# Edits to a minibinder against an MmcQ/YjbR family protein

The target is an MmcQ/YjbR family DNA-binding protein from Bacteroidota.

Target sequence: MEHFDWVQQICESKALVTAEFPFNETTIVWKVAGKMFCLGDIESFQSIALKCDPEKALELRSEYPQIKGAFHMSKVHWNDITFEGLSKPFVESLINHSYEIVVQKLPKETREIILHQ

Starting binder sequence: QKFNKEETLEKFRKIAAKYDGSAQPIIDEFEKNPSDDDYLTVDDLEDLLDYFKAGGISDKAIEKFEELIEELKENN

A model of the two together, with the target as the first chain:
């Protein structure tokens, strides 16, 4: 999957990131310090679920038909991002945003480890 | 707000047993969190809810987990 390789590279280049299959054999979950920030289906890998600031999430959905409230996750905090028609740098910015949101809620000690990497 | 970890997770396990037993292994996965603290925060409870949703837990069980979270917030 072409999209999988670059999404994997973006996620796994970040500090304290692991890739896991915590629920089943097909849903990959990227976690930072044990907390989910990006999920996808490895069999088709046409979209990912990303955490997002609630106000930004609503704005993104209004601007981009590829971005919808998450099907399986809280629609307040999670978007589903379909790759077709979106640029790689744009999707990367959304991945970065999701990572940062999760990092901001981590314990101070853990945030300091990330800052020093 | 901090919640007793073992007591709180037991309340989640009771709801899982009643409404959707497939939530039990998801609670087990959540407990792999590297924190050794004896407590959970509100953020931890919201993370657990995200785990249930990602794991495909039934809408009715999700509703009951949400009710528990609100009760915990009101009583602590």
């Amino acid at each position: 999957m072409e999209h999988f390789d670059w999404v994997q590279q973006i996620c796994e280049s970040k500090a304290l990131v692991t890739a896991e299959f915590p629920f089943n054999e097909t849903t990959i979950v990227w976690k930072v310090a044990g907390k989910m920030f990006c999920l996808g289906d490895i069999e088709s890998f046409q979209s990912i679920a990303l955490k997002c600031d609630p106000e930004k999430a609503l704005e993104l959905r209004s601007e981009y038909p590829q971005i919808k409230g998450a099907f399986h996750m809280s629609k307040v905090h999670w978007n589903d991002i379909t790759f077709e028609g979106l640029s790689k740098p744009f999707v990367e910015s959304l991945i970065n945003h999701s990572y940062e949101i999760v990092v901001q809620k981590l314990p101070k000690e853990t945030r300091e480890i990330i800052l020093h990497q | 707000q901090k919640f007793n970890k073992e007591e709180t997770l037991e309340k989640f396990r009771k709801i899982a047993a009643k409404y959707d037993g497939s939530a039990q292994p998801i609670i087990d996965e959540f407990e792999k969190n590297p924190s050794d603290d004896d407590y959970l925060t509100v953020d931890d409870l919201e993370d657990l809810l995200d785990y249930f949703k990602a794991g495909g837990i039934s809408d009715k069980a999700i509703e009951k987990f949400e009710e528990l979270i609100e009760e915990l917030k009101e009583n602590n």

Every structure and effect reported here comes from computational prediction rather than measurement.

(1) With N33D/P34V/K53M, the complex is predicted to form more readily than with the starting binder. On binder helix 2, N33 only grazes target K35, whereas D33 forms a salt bridge with target K31, despite lying near the acidic target E20. V34 is peripheral, like the proline it replaces. On helix 3, M53 keeps the lysine's contact with target M73 and adds target S74. Binder A54 gains a backbone hydrogen bond with target H72, and binder Y51 loses its bond to target K31. The edits' contributions cannot be separated, and all three pass into the incumbent, the best design so far.

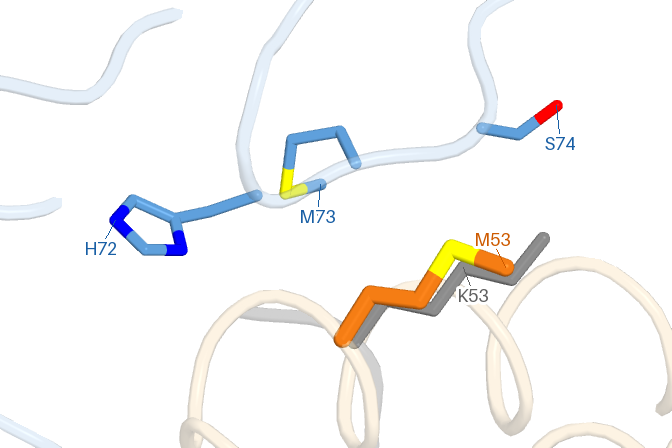
Binder edit K53M, with the old side chain in gray, the new one in orange and target H72, M73 and S74 in blue. In every panel, a dashed line is a polar contact in that particular model; the text follows the consensus of the predictions, so the two can differ.

(2) D37Y/A61T strongly favors predicted binding. Loop residue D37 has no stable contact, but Y37 hydrogen-bonds to target K35 and rests against target K35 and P107. Binder D47 also gains a salt bridge with target K51. Position 61, on helix 4, stays off the interface, so the tyrosine's larger contact surface is the likelier cause, though it is not tested alone. Both edits join the incumbent.

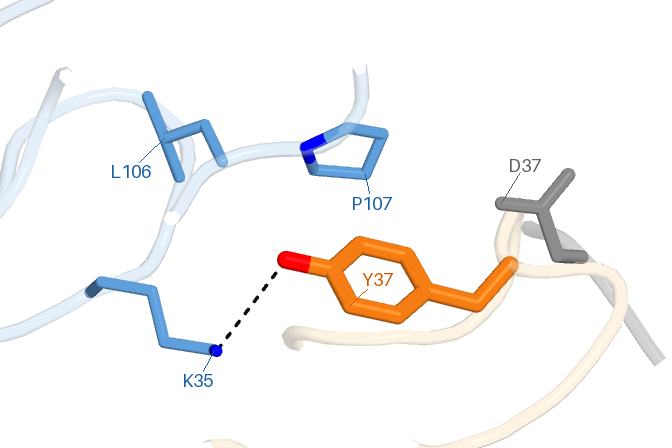
D37Y near target K35, L106 and P107, with the old binder superimposed on the new pose.

(3) If Y37K/D38E/E74A is introduced, the binder is expected to be a looser partner than the incumbent. K37 gives up the tyrosine's hydrogen bond and packing and puts a positive charge near target K35, which plausibly explains the decline. Binder positions 38 and 74 make no lasting contact before or after. The incumbent stays.

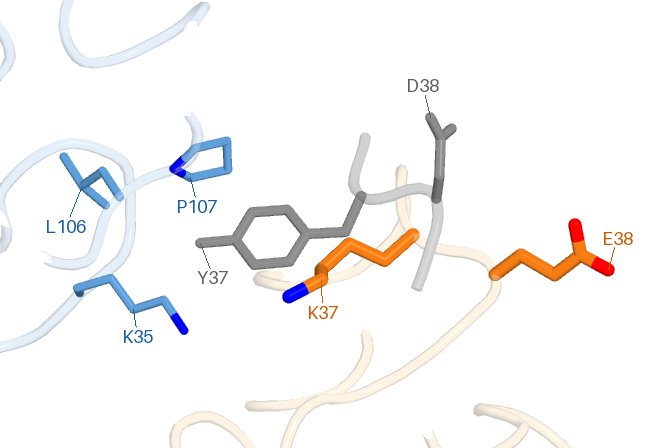
Y37K/D38E with target K35, L106 and P107.

(4) D43N/G55Q is predicted to disfavor complex formation strongly. In the incumbent, D43 forms a salt bridge with target K105, and G55 just brushes target F23. The candidate cannot be placed reliably on the target, so its contacts are unknown. Lost charge at 43 or crowding at 55 could be responsible. Neither edit is kept.

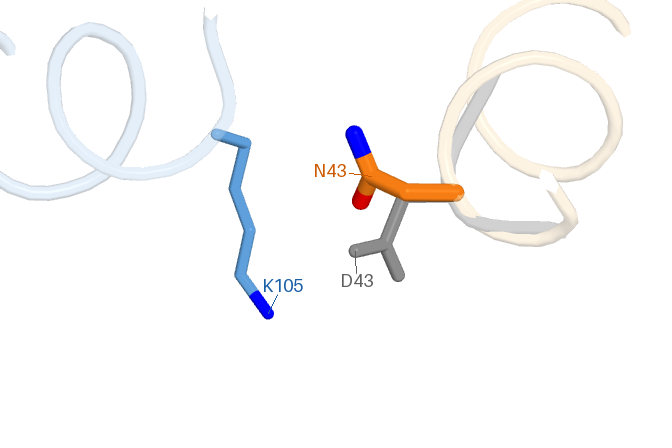
D43N with target K105.

(5) Relative to the incumbent, D33L sharply lowers predicted affinity. Leucine lies against target G34 and K35 but cannot reproduce the aspartate's salt bridge with target K31. Other packing is lost too, including that of binder Y51 against target F23. This single edit suggests that charge pairing at position 33 is worth more than nonpolar contact. D33 is retained.

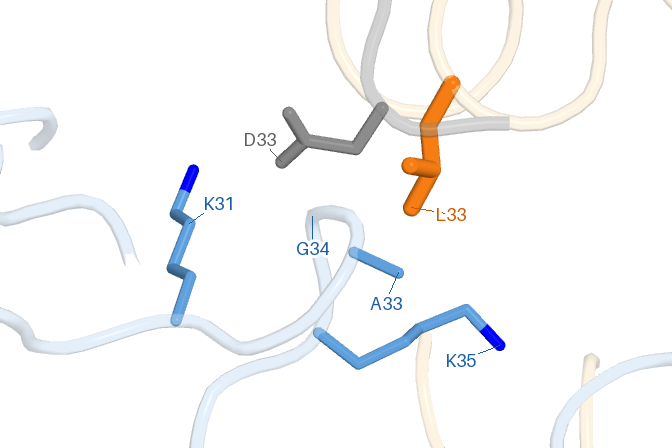
D33L with target K31, A33, G34 and K35.

(6) With E29Q/Y37D/D50E, the modelled complex forms far less readily. Q29 still touches target P22 but lacks the salt bridge with target K31, and D37 forfeits the tyrosine's contacts. E50 preserves the contacts with target M73 and W78 and adds a salt bridge with target K51. That addition apparently cannot offset the losses, and the incumbent stands.

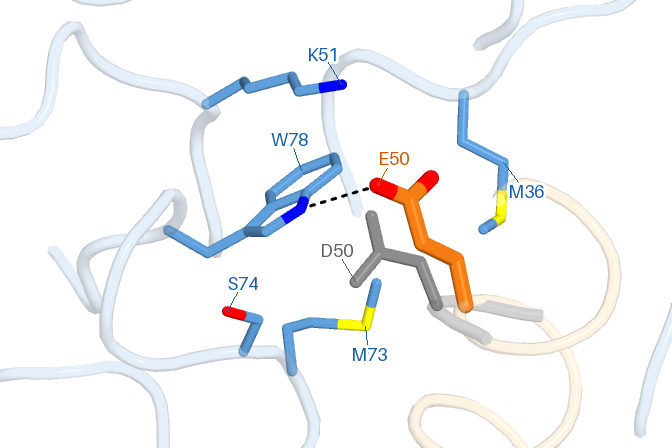
D50E with target M36, K51, M73, S74 and W78.

(7) I26E/E46Q, within the binding region, disfavors predicted binding. Binder position 26 meets target F23 in both designs, but a charged glutamate is probably a poorer neighbor for an aromatic ring than isoleucine. Q46 loses a marginal contact with target H77, and binder K32 now lies near the like-charged target K31. The candidate is dropped.

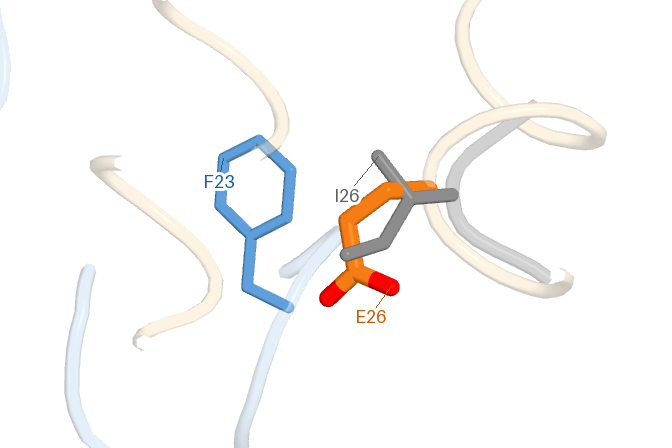
I26E with target F23.

(8) A17E is expected to leave complex formation essentially unaffected. Neither residue at this helix 1 position engages the target steadily, which fits the neutral result. The incumbent keeps A17.

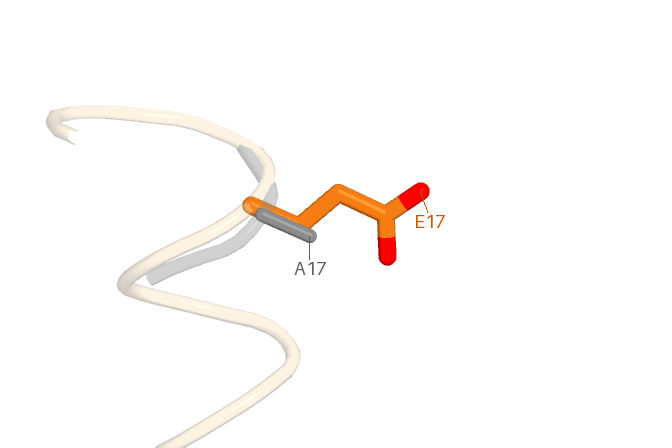
A17E, with no target residue close enough to be drawn.

(9) Against the incumbent baseline, D43G/Y51I greatly lowers computed affinity. Glycine removes the carboxylate that pairs with target K105. Isoleucine replaces a tyrosine that lies against target F23 and M36 and hydrogen-bonds to the backbone of target G34. No dependable arrangement of the complex emerges, and either helix 3 edit could be the cause. Both are discarded.

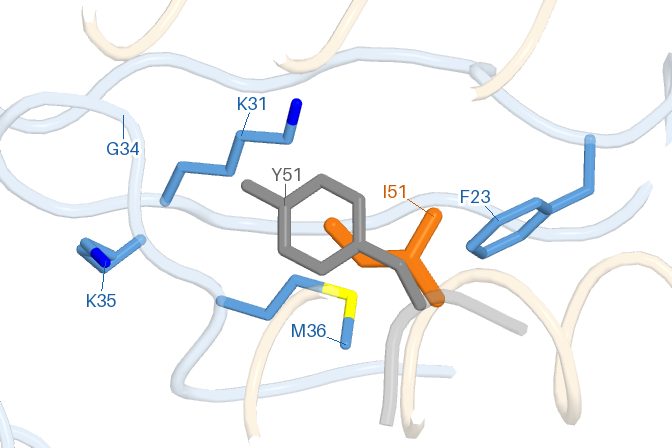
Y51I with target F23, K31, G34, K35 and M36.

(10) With D33G/D50I/M53H, the complex is predicted to form less readily. G33 loses the salt bridge with target K31. I50 still touches target W78 but cannot hydrogen-bond to it, and both I50 and H53 leave target M73 for target F71 as the binder shifts. New contacts, including a salt bridge from binder D43 to target K51, seem not to make up for lost ones, among them the bonds to the target backbone at G34 and H72. The incumbent is unchanged.

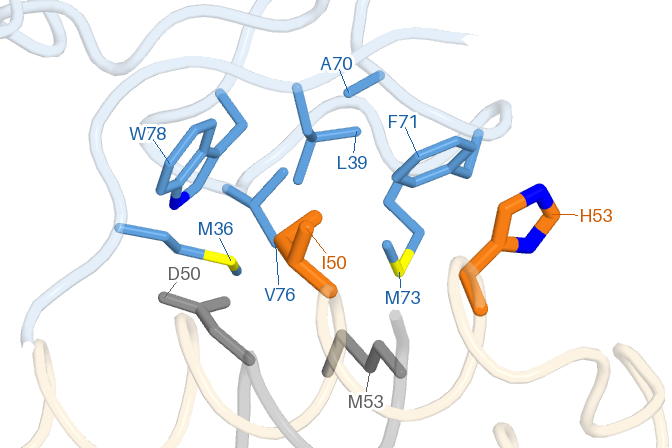
D50I/M53H with target residues including M36, F71, M73 and W78.

(11) F30E/D47H/M53T strongly disfavors modelled binding. H47 hydrogen-bonds to the backbone of target G34 but gives up the aspartate's salt bridges with target K35 and K51. E30, replacing a peripheral phenylalanine, pairs with target K31 while binder E29 loses that pairing. T53 keeps contact with target M73 but not S74. The net loss of charge pairs is a plausible cause, and the edits are not carried forward.

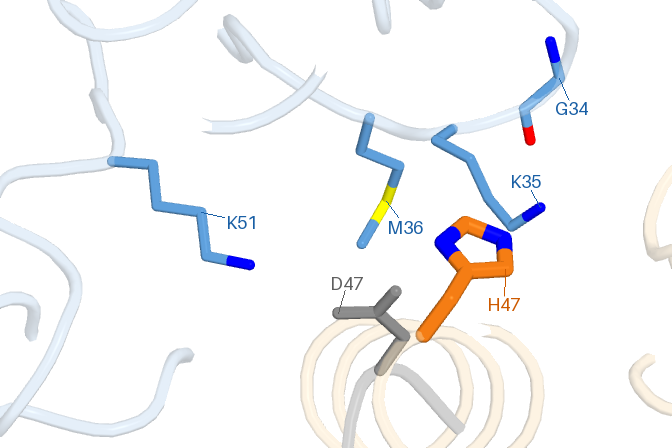
D47H with target G34, K35, M36 and K51.

(12) If Y51K is introduced, the binder is predicted to hold the target about as tightly as before. Like the tyrosine, the lysine lies against target F23 and M36 and hydrogen-bonds to the backbone of target G34, so its long chain and polar tip appear to do the same job. Its charge sits near target K31, which loses its salt bridge with binder E29, but new hydrogen bonds from binder Y37 and D47 to the target backbone may compensate. The incumbent keeps Y51.

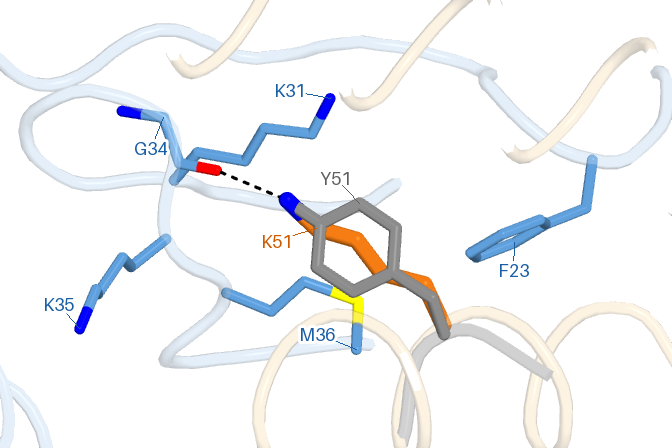
Y51K with target F23, K31, G34, K35 and M36.

(13) D43W/D47R is expected to disfavor complex formation heavily. W43 still touches target K105 but has no charge to pair with it. R47 replaces the salt bridges to target K35 and K51 with a like charge beside K35. Bulk appears to be no substitute for acidic groups facing these lysines. The candidate is set aside.

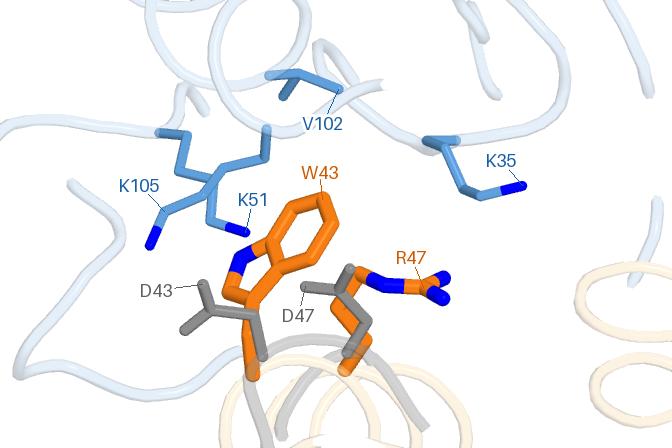
D43W/D47R with target K35, K51, V102 and K105.

(14) Compared with the incumbent, I26F/D43E/M53F lowers predicted affinity. The phenylalanines keep their predecessors' partners, target F23 for position 26 and target M73 and S74 for position 53, but binder A54 loses contact with M73. E43 touches target K105 without forming the salt bridge, so side-chain length may matter alongside charge. The incumbent remains.

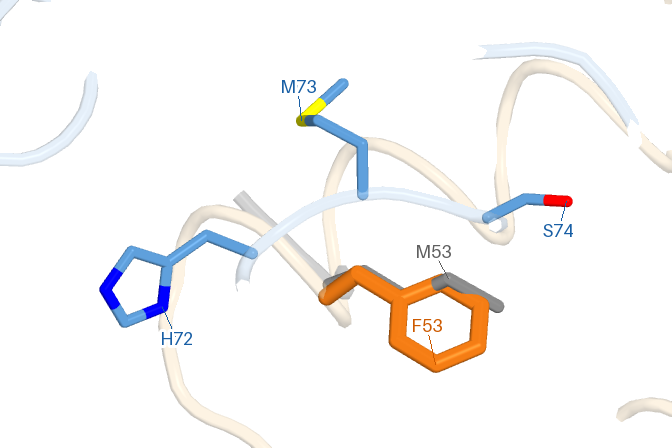
M53F with target H72, M73 and S74.

(15) With I15V/D33S/Y37K, the computed complex forms much less readily. S33 only skims target G34 and K35, and target K31 loses its salt bridges with both binder positions 33 and 29. K37 makes none of the tyrosine's contacts. Position 15, on helix 1, is off the interface in both designs, making the other two edits the likelier causes. None is kept.

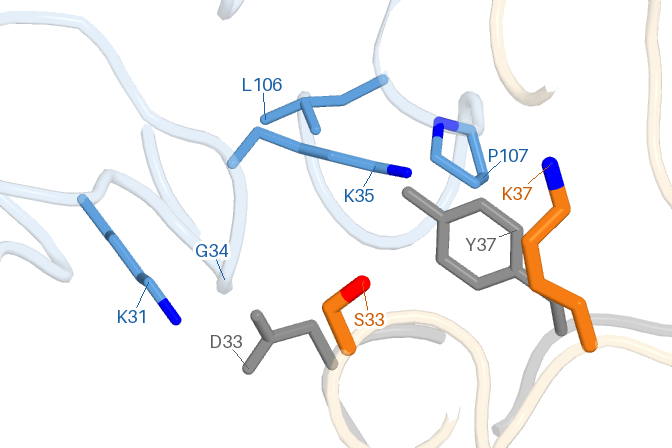
D33S/Y37K with target K31, G34, K35, L106 and P107.

(16) N4K favors predicted binding. This loop position has no steady contact with the target as either residue, and elsewhere binder Y37 stops packing against target K35. The contacts do not explain the gain. N4K joins the incumbent.

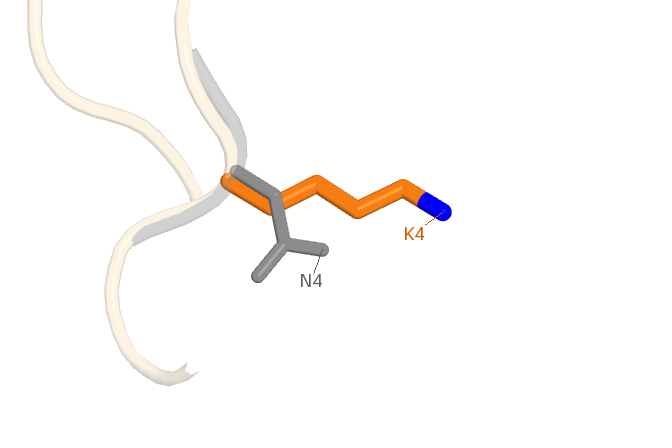
N4K, with no target residue near enough to be shown.

(17) If D33Q/M53Q is introduced, the binder is expected to be a far looser partner. Q33 touches target G34 but loses the salt bridge with target K31. Q53 keeps the methionine's contacts and adds a hydrogen bond to the backbone of target S74. Binder D43 and D47 also lose their bridges to target K105 and K51, respectively. Reduced charge pairing probably outweighs the gains, and the incumbent stands.

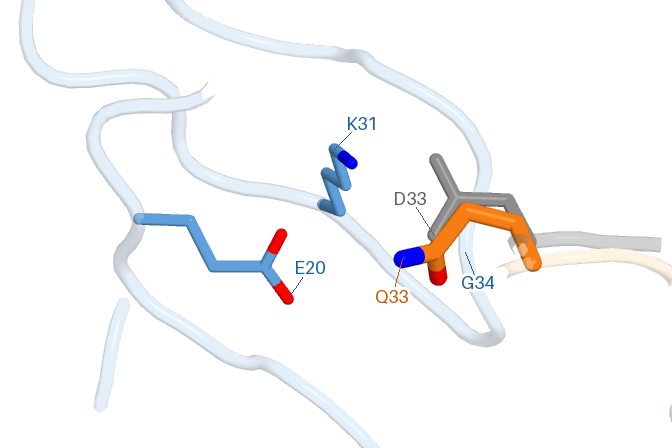
D33Q with target E20, K31 and G34.

(18) Y51V/M53V is predicted to disfavor complex formation markedly. Short, branched valines may fail to reach target F23 and M36 from position 51, or target M73 and S74 from position 53, and valine suits helices relatively poorly. The candidate's placement is too uncertain to confirm any of this. Both edits are rejected.

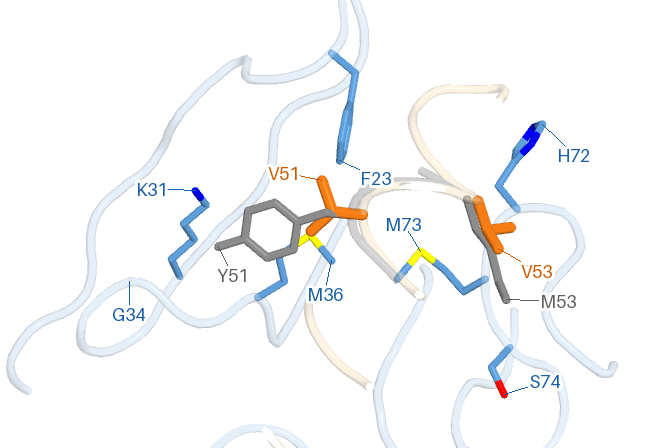
Y51V/M53V with target residues including F23, G34, M36, M73 and S74.

The best design overall is candidate 16, which carries N4K/N33D/P34V/D37Y/K53M/A61T. It is predicted to bind far better than the starting binder, and its interface is modelled with confidence.

Final binder sequence: QKFKKEETLEKFRKIAAKYDGSAQPIIDEFEKDVSDYDYLTVDDLEDLLDYFMAGGISDKTIEKFEELIEELKENN

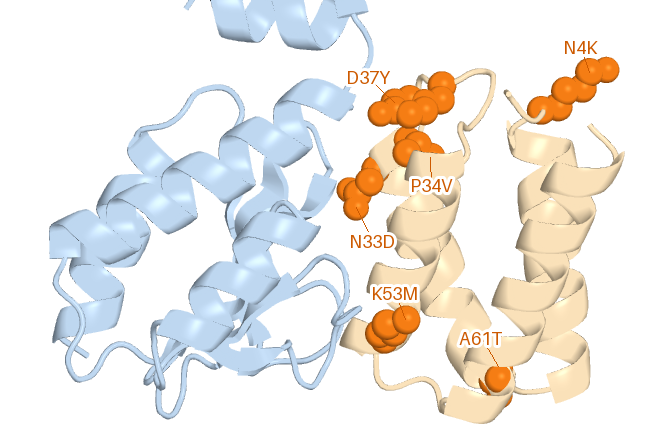
The whole final complex, with the target in pale blue, the binder in pale orange and side chains that differ from the start as orange spheres.

The predictions favor a binder that meets the target's lysines with acidic side chains. Binder E29 and D33 pair with target K31, binder D43 with target K105, binder D44 with target K35, and binder D47 with target K35 and K51. The case is clearest for D33, whose replacement by leucine alone is very costly. Support for E29, D43 and D47 comes from combined edits, and D44 is untested.

The favored designs also cover the target's nonpolar side chains. Binder Y37 reaches target P107, binder D50 hydrogen-bonds to target W78, and binder M53 and A54 lie against target M73. Binder position 51 appears to need a long side chain with a hydrogen-bond donor, either tyrosine or lysine, that spans target F23 and M36 and reaches the backbone of target G34. On the binder, the predictions argue against removing the charge at 33 and, with the caution due to combined edits, against removing it at 29, 43 or 47, placing positive charge at 37 or 47, putting an acid at 26, or using isoleucine or valine at 51.